# Redesigning a nanobody against CheW

The target is the purine-binding chemotaxis protein CheW from Ectothiorhodospira.

Target sequence: MNLVKSHDTHQESGEDNADALSQYLSFQIKGESYAIGILSIREIIQYGRVTSVPMMPDFIHGVINLRGAVVPVIDLARRFGKSATQINRRTCVVLIELPNEGGENETQLLGLLVDTVNEVVDIPPEAVLPPPAFGSRIRSDFILGMGKLADDFIIVLNVPRILSRGDMEWVNQLDHSALKADAN

Starting nanobody, numbered sequentially along the chain: QVQLVESGGGLVQAGGSLRLSCAASGATFSELSFTWFRQAPGKEREFVAAVSSDGGFTTYLPSVKGRFTISRDNAKNTVYLQMSSLKPEDTAVYYCGGNRYGSIALGPNPDYWGQGTQVTVSS

In silico complex, binder last:
């Protein structure tokens, strides 16, 4: 169940959510463009104060304090098996909101470290093609589909699958232990 | 308290233009990013355009790209949405949203909301 209805729109008519489901944020990892549905995205943050957390998997870049909440930051390049993201002026953290598997009104915030953010693009549902059977540049379970743009394709990420359940347990441990050392 | 007040809405014929304003008070304007959202009757509030606090990043809903321009004037503490080539589909209440700390809201959850201004485009 990968699609989460944040804020439950109460719209059951034929007009509910169709336009929003076609909008994606385009961003770059190591020179290649990827996309995430805009409904999963809460905000974009310019890279800044990140607290390193020792003894974590390579793809955990660190944590940030977002208005009092501890938010883990995932280096997507490392998650994709590539070299670490090089930090520069264009580096951003894309804040996404994931459903809580055991929760009632609980969601989990996760930061995705990316090389740069491009723009919001429109990819109608019929233009999201099945992922390739093999030969993907990243693991196929990270891919929701291939979005067809004018003369190009863009990989649409399957946000809930970017982290496994075991990875999410690591991430959840960061919420309670990592930033305690910085308190005070 | 941060307050955002939209103005400039109204009735306009298709193909026409309007300039929306969002006046901000109660905060350091240069520290805020701004996002315009709109809500048509029976639809969810949707992202339209955003501008970063330093003005260096802008992005647009694809259906308005090329027709709408977001800008900010730090001297007047005001954000603008210049709308041209308006279509009946642009009819909505337009809301100004503001975010702190270099954060740019793309979802309908900014730190601050205005009360909205109605734009009606007749065919």
């Amino acid at each position: 169940m990968n699609l989460v209805k944040s804020h439950d729109t109460h719209q059951e008519s034929g007009e509910d959510n169709a336009d929003a489901l076609s909008q994606y944020l385009s961003f770059q990892i190591k020179g290649e463009s990827y996309a995430i549905g805009i409904l999963s995205i809460r905000e974009i943050i310019q890279y800044g104060r990140v607290t390193s957390v020792p003894m974590m998997p390579d793809f955990i870049h660190g944590v940030i304090n977002l208005r009092g909440a501890v938010v883990p930051v995932i280096d997507l390049a490392r998650r994709f098996g590539k070299s670490a993201t090089q930090i520069n002026r264009r580096t951003c953290v894309v804040l996404i909101e994931l459903p809580n598997e055991g929760g009632e009104n609980e969601t989990q915030l996760l930061g995705l470290l990316v090389d740069t953010v491009n723009e919001v693009v429109d990819i109608p549902p019929e233009a999201v093609l099945p992922p390739p059977a093999f030969g993907s540049r990243i693991r196929s379970d990270f891919i929701l589909g291939m979005g067809k743009l004018a003369d190009d394709f863009i990989i649409v990420l399957n946000v809930p699958r970017i982290l496994s359940r075991g990875d999410m347990e690591w991430v959840n441990q960061l919420d309670h232990s990592a930033l305690k050392a910085d308190a005070n | 308290q941060v307050q955002l007040v939209e103005s400039g809405g109204g009735l306009v014929q298709a193909g026409g233009s309007l300039r929306l304003s969002c006046a901000a008070s109660g905060a350091t304007f240069s520290e805020l990013s701004f996002t315009w959202f709109r809500q048509a009757p029976g639809k969810e509030r949707e992202f339209v355009a955003a501008v970063s606090s330093d003005g260096g990043f802008t992005t647009y809903l694809p259906s308005v790209k090329g027709r709408f321009t977001i800008s900010r004037d730090n001297a007047k503490n005001t954000v603008y949405l210049q709308m041209s080539s308006l279509k009946p589909e642009d009819t909505a209440v337009y809301y100004c949203g503001g975010n702190r700390y270099g954060s740019i809201a793309l979802g309908p959850n900014p730190d601050y909301w205005g009360q909205g201004t109605q734009v009606t485009v007749s065919s």

Every structure and binding effect described here comes from computation, not measurement.

1. Q: What does D111L, in the nanobody's CDR3 loop, do to the starting design?

A: The mutant outperforms it in silico and becomes the current lead. D111 lies against target R67 and forms a salt bridge with it; leucine keeps the contact without the charge pairing. Elsewhere, binder F57 reaches target I44, binder N99 hydrogen-bonds to target E43, and binder G102 pairs its backbone with target Q46. These gains may outweigh the lost bridge.

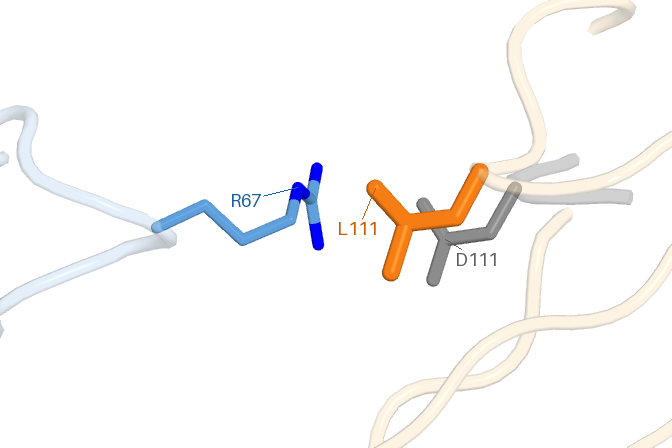
D111L beside target R67, with the old side chain gray, the new one orange and the target residue blue. Only one of the repeated predictions is pictured each time, with dashes for its possible hydrogen bonds; some don't hold up in repeat predictions, and the text doesn't count them.

2. Q: How do the CDR3 replacements G102N and L106I fare together?

A: The pair scores above the current lead, and both are carried forward. N102 keeps the backbone hydrogen bond to target Q46 and now rests against that residue too. I106 retains leucine's backbone bond to target R42 and its contacts with I41 and I44, while exchanging L25 for I38 and E43. Binder N99 loses its bond to E43. A closer fit is a plausible explanation, though this mutant cannot divide the credit.

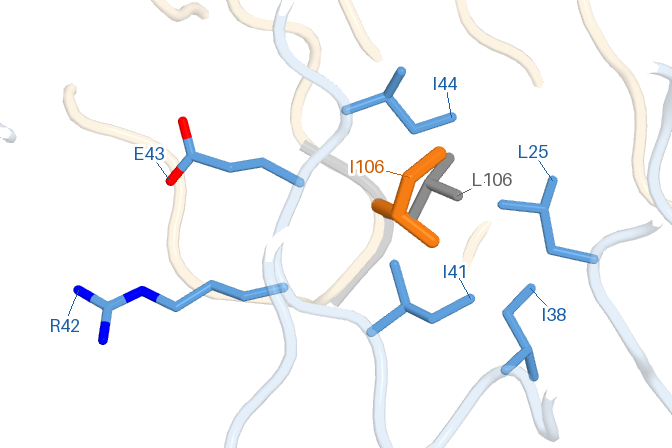
L106I among target L25, I38, I41, R42, E43 and I44.

3. Q: What happens when N99D and N102K bring charges into CDR3?

A: They are predicted to be strongly deleterious. In the current lead, N99 only grazes target E43, while N102 sits against target Q46. The mutant cannot be placed reliably, so its contacts are unknown. Repulsion between D99 and E43 is one possible cause.

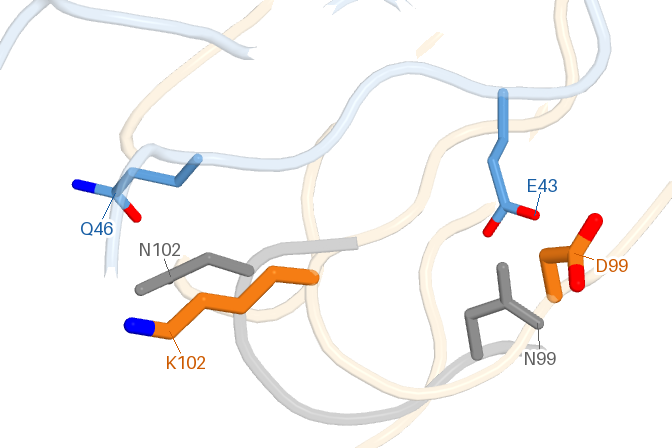
N102K and N99D with target E43 and Q46.

4. Q: What about the aromatic replacements N99Y and I106W, also in CDR3?

A: This mutant scores far below the current lead. N99 lies at the fringe of target E43, and I106 nestles among target I38, I41 and I44. Tryptophan may be too bulky for that hydrophobic patch, but no dependable complex emerges, and the tyrosine could be responsible as well.

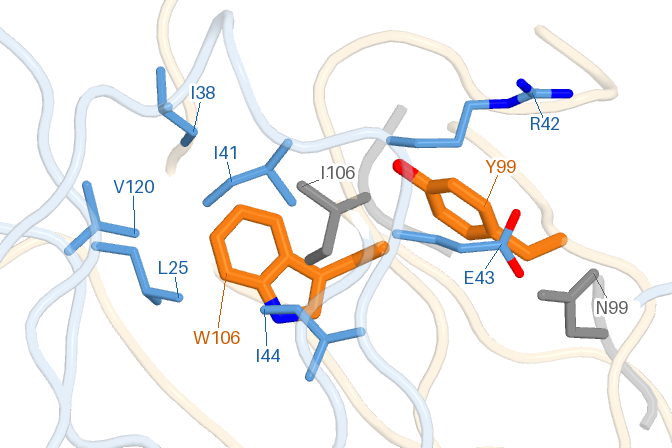
I106W and N99Y with target L25, I38, I41 to I44, and V120.

5. Q: How does the design respond to S103R and A105S in the middle of CDR3?

A: The combination is predicted to be beneficial, and this mutant becomes the current lead. S103 hydrogen-bonds to target E43, whereas R103 forms a salt bridge with it and lies along target E43, I45 and L66. Arginine's charged tip and long stem seem to suit this mixed surface, despite the nearby positive charge of target R67. S105, like alanine, only brushes target R42 and E43. Binder N99 regains its bond to E43, and binder I104 settles against target I44 and Q46. The contacts point toward R103, but neither replacement is tested alone.

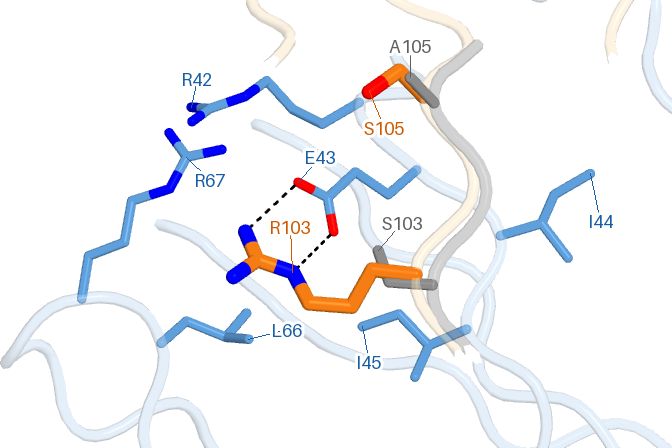
S103R and A105S with target R42 to I45, L66 and R67.

6. Q: What if R103T and I104R shift the arginine one place along CDR3?

A: The mutant underperforms by a wide margin in silico. Threonine cannot reproduce the salt bridge from R103 to target E43, and I104R puts a charge where isoleucine meets target I44 and Q46. Either could matter, but the mutant's position on the target is too uncertain to tell.

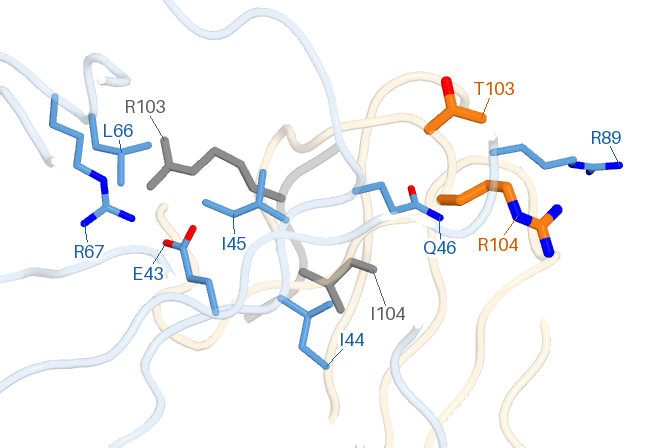
I104R and R103T, laid onto the earlier design's pose, with target E43 to Q46, L66, R67 and R89.

7. Q: What is the effect of S105T and I106V, neighbours in CDR3?

A: They are predicted to be very harmful. T105 remains as marginal to target R42 and E43 as serine. V106 still touches target I38, I41 and I44, but loses isoleucine's contact with E43 and its backbone bond to R42. Also gone are the backbone bond from binder G107 to R42, the salt bridge from binder R103 to E43, and the side-on contact of binder I104 with I44. Binder F47 gains contact with target V120, yet these small chemical changes together appear to loosen the loop.

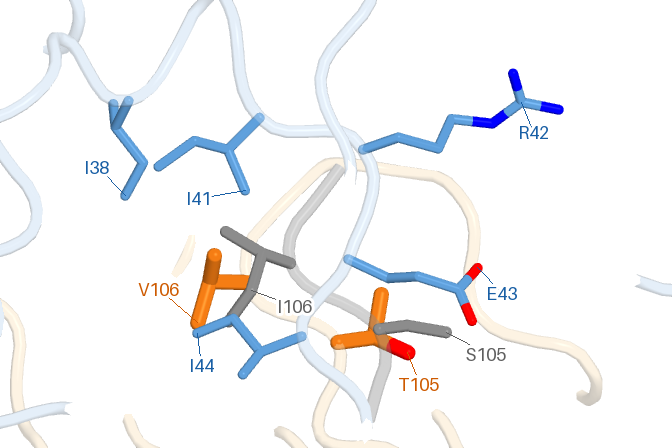
I106V and S105T with target I38 and I41 to I44.

8. Q: How does F57T in CDR2 fare alongside I104A in CDR3?

A: The mutant scores far below the current lead. F57 leans on target I44 and V117, and I104 on target I44 and Q46. No trustworthy arrangement is found for the mutant, but shrinking both side chains would plausibly strip hydrophobic cover from I44.

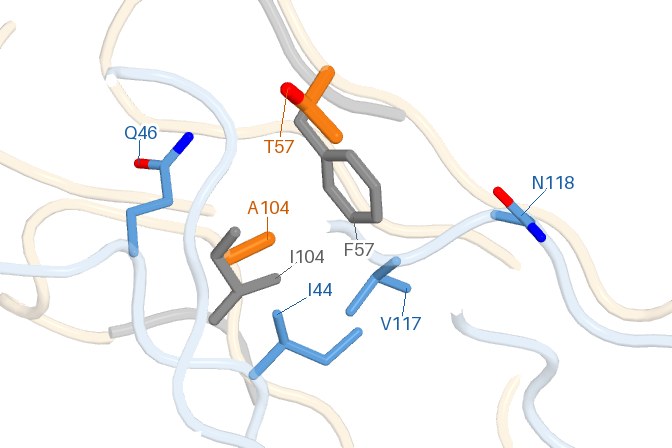
I104A and F57T, laid onto the earlier design's pose, with target I44, Q46, V117 and N118.

9. Q: What follows from I104W and G107Q in CDR3?

A: A strongly deleterious effect is predicted. In the current lead, I104 shares a backbone hydrogen bond with target I44, and G107 does likewise with target I41 and R42. Larger side chains might obstruct this close approach, although the modelling yields no firm complex in which to check.

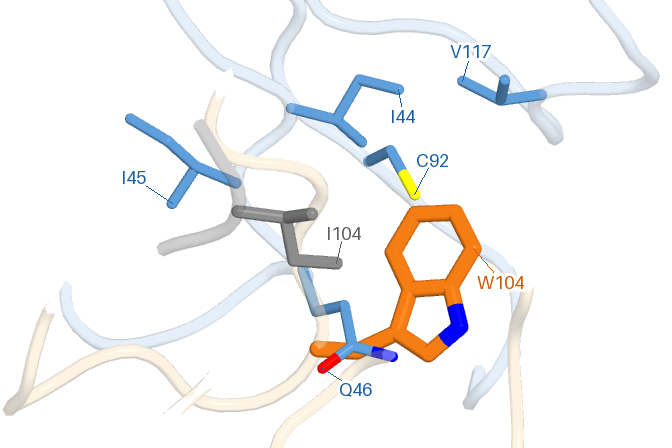
I104W, laid onto the earlier design's pose, with target I44, I45, Q46, C92 and V117.

10. Q: Where do the CDR3 replacements N102V and R103Q leave the design?

A: It scores far below the current lead, with no reliable placement. Valine lacks the amide with which N102 can hydrogen-bond to the backbone of target Q46, and glutamine lacks the charge that R103 offers target E43. Either loss could contribute.

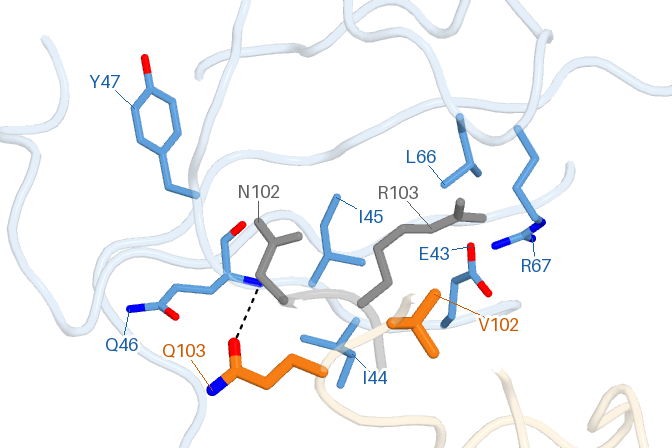
R103Q and N102V with target E43 to Y47, L66 and R67.

11. Q: What does N102G do alone, restoring the original CDR3 glycine?

A: The mutant underperforms heavily in silico. G102 keeps the backbone pairing with target Q46 but loses asparagine's snug contact and additional hydrogen bond there. Binder I104 no longer rests against target I44 and Q46, and binder I106 parts from target E43. This single replacement shows that N102 matters to the prediction in the current lead, perhaps because it steadies the adjoining loop.

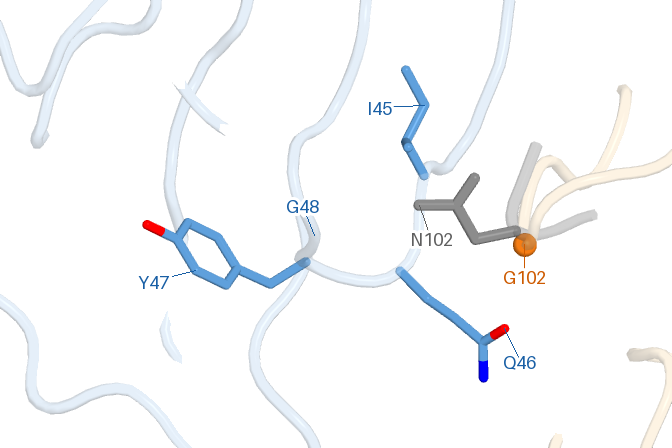
N102G with target I45, Q46, Y47 and G48.

12. Q: And if N102G is combined with L111D, returning both CDR3 positions to their starting residues?

A: This too is predicted to be very harmful. D111 recovers the salt bridge to target R67 in place of leucine's contact, while G102 again keeps only its backbone bond to target Q46. Binder N99 and I106 lose their links to target E43, and binder I104 its contact with Q46. The bridge does not rescue the glycine mutant, and the aspartate's own effect is unclear.

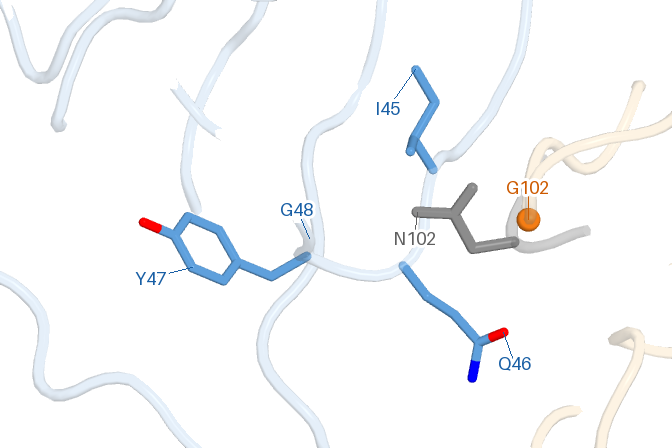
N102G in this mutant, with target I45 to G48.

13. Q: How do S52A in CDR2 and N99Y in CDR3 compare with the current lead?

A: They score far below it. S52 scarcely reaches target Q46, whereas N99 hydrogen-bonds to target E43; the mutant's contacts cannot be assigned with confidence. Both mutants containing N99Y fare poorly, which suggests that a large ring fits badly here, but each carries another replacement.

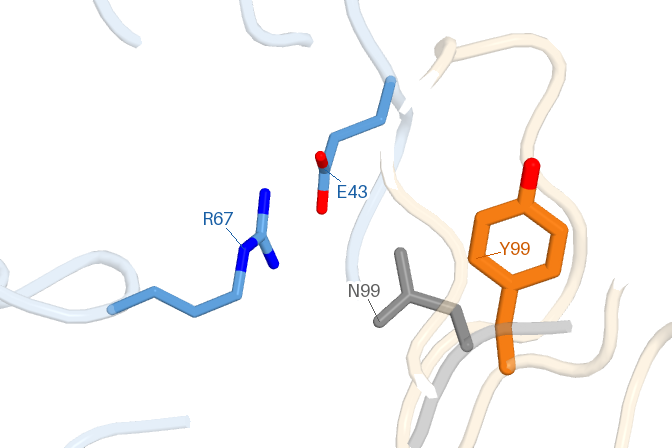
N99Y with target E43 and R67.

14. Q: What comes of the polar CDR3 replacements I104N and G107D?

A: The prediction is strongly deleterious, and no convincing complex is found. Asparagine would remove the hydrophobic surface that I104 presents to target I44. Aspartate, though potentially attracted to target R42, may disturb the backbone shape that lets G107 bond to target I41 and R42.

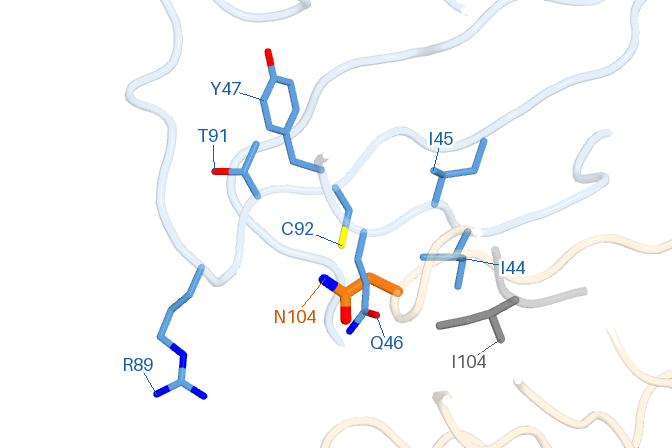
I104N, laid onto the earlier design's pose, with target I44 to Y47, R89, T91 and C92.

15. Q: What do G107E and N109Y do in CDR3?

A: The mutant greatly underperforms the current lead in silico. G107 pairs with the backbone of target I41 and R42, and N109 lies against R42 and hydrogen-bonds to it. The new contacts are unresolved. Every mutant replacing G107 does badly, consistent with a need for glycine's small size and flexibility, though none isolates that position.

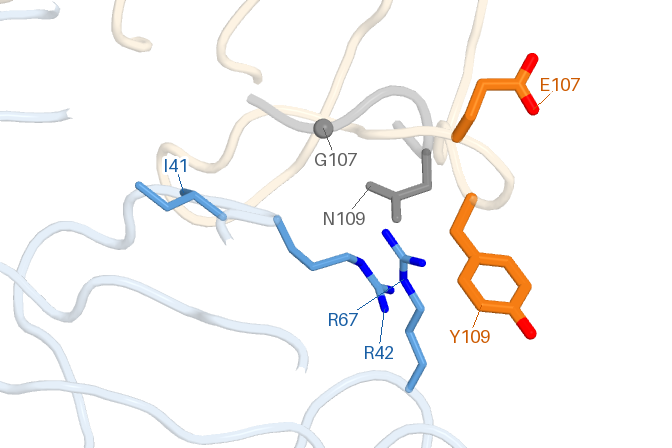
G107E and N109Y, laid onto the earlier design's pose, with target I41, R42 and R67.

The best design overall is mutant 5, which carries G102N, S103R, A105S, L106I and D111L. It far outperforms the starting nanobody in silico, and its interface is predicted with confidence.

Final sequence: QVQLVESGGGLVQAGGSLRLSCAASGATFSELSFTWFRQAPGKEREFVAAVSSDGGFTTYLPSVKGRFTISRDNAKNTVYLQMSSLKPEDTAVYYCGGNRYNRISIGPNPLYWGQGTQVTVSS

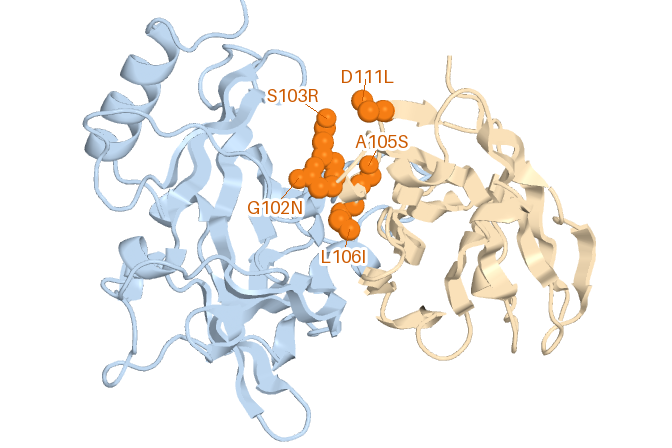
The final complex, with the target pale blue, the binder pale orange and the side chains that differ from the start as orange spheres.

Against CheW, the predictions favor a CDR3 that runs along target I41 to Q46, held by backbone hydrogen bonds from binder positions 102, 104, 106 and 107. The preferred side chains are asparagine at 102 against target Q46, arginine at 103 paired with target E43, isoleucines at 104 and 106 over the hydrophobic surface around target I44, and glycine at 107. Of these, only N102 is tested alone.

Around that core, the favored design has binder N99 and N109 hydrogen-bonding to target E43 and R42 respectively, and leucine rather than aspartate at 111 beside target R67. Binder F57 covers target I44 and V117. In the binder's framework, left unvaried here, P62 meets target V120 to D122 and K65 pairs with target E119.

The predictions disfavor removing the side chain at 102, along with combinations that resize the isoleucines, make 104 polar, neutralize 103, or replace N99 or G107. A salt bridge appears worthwhile only when the loop also keeps its close fit to the target's backbone.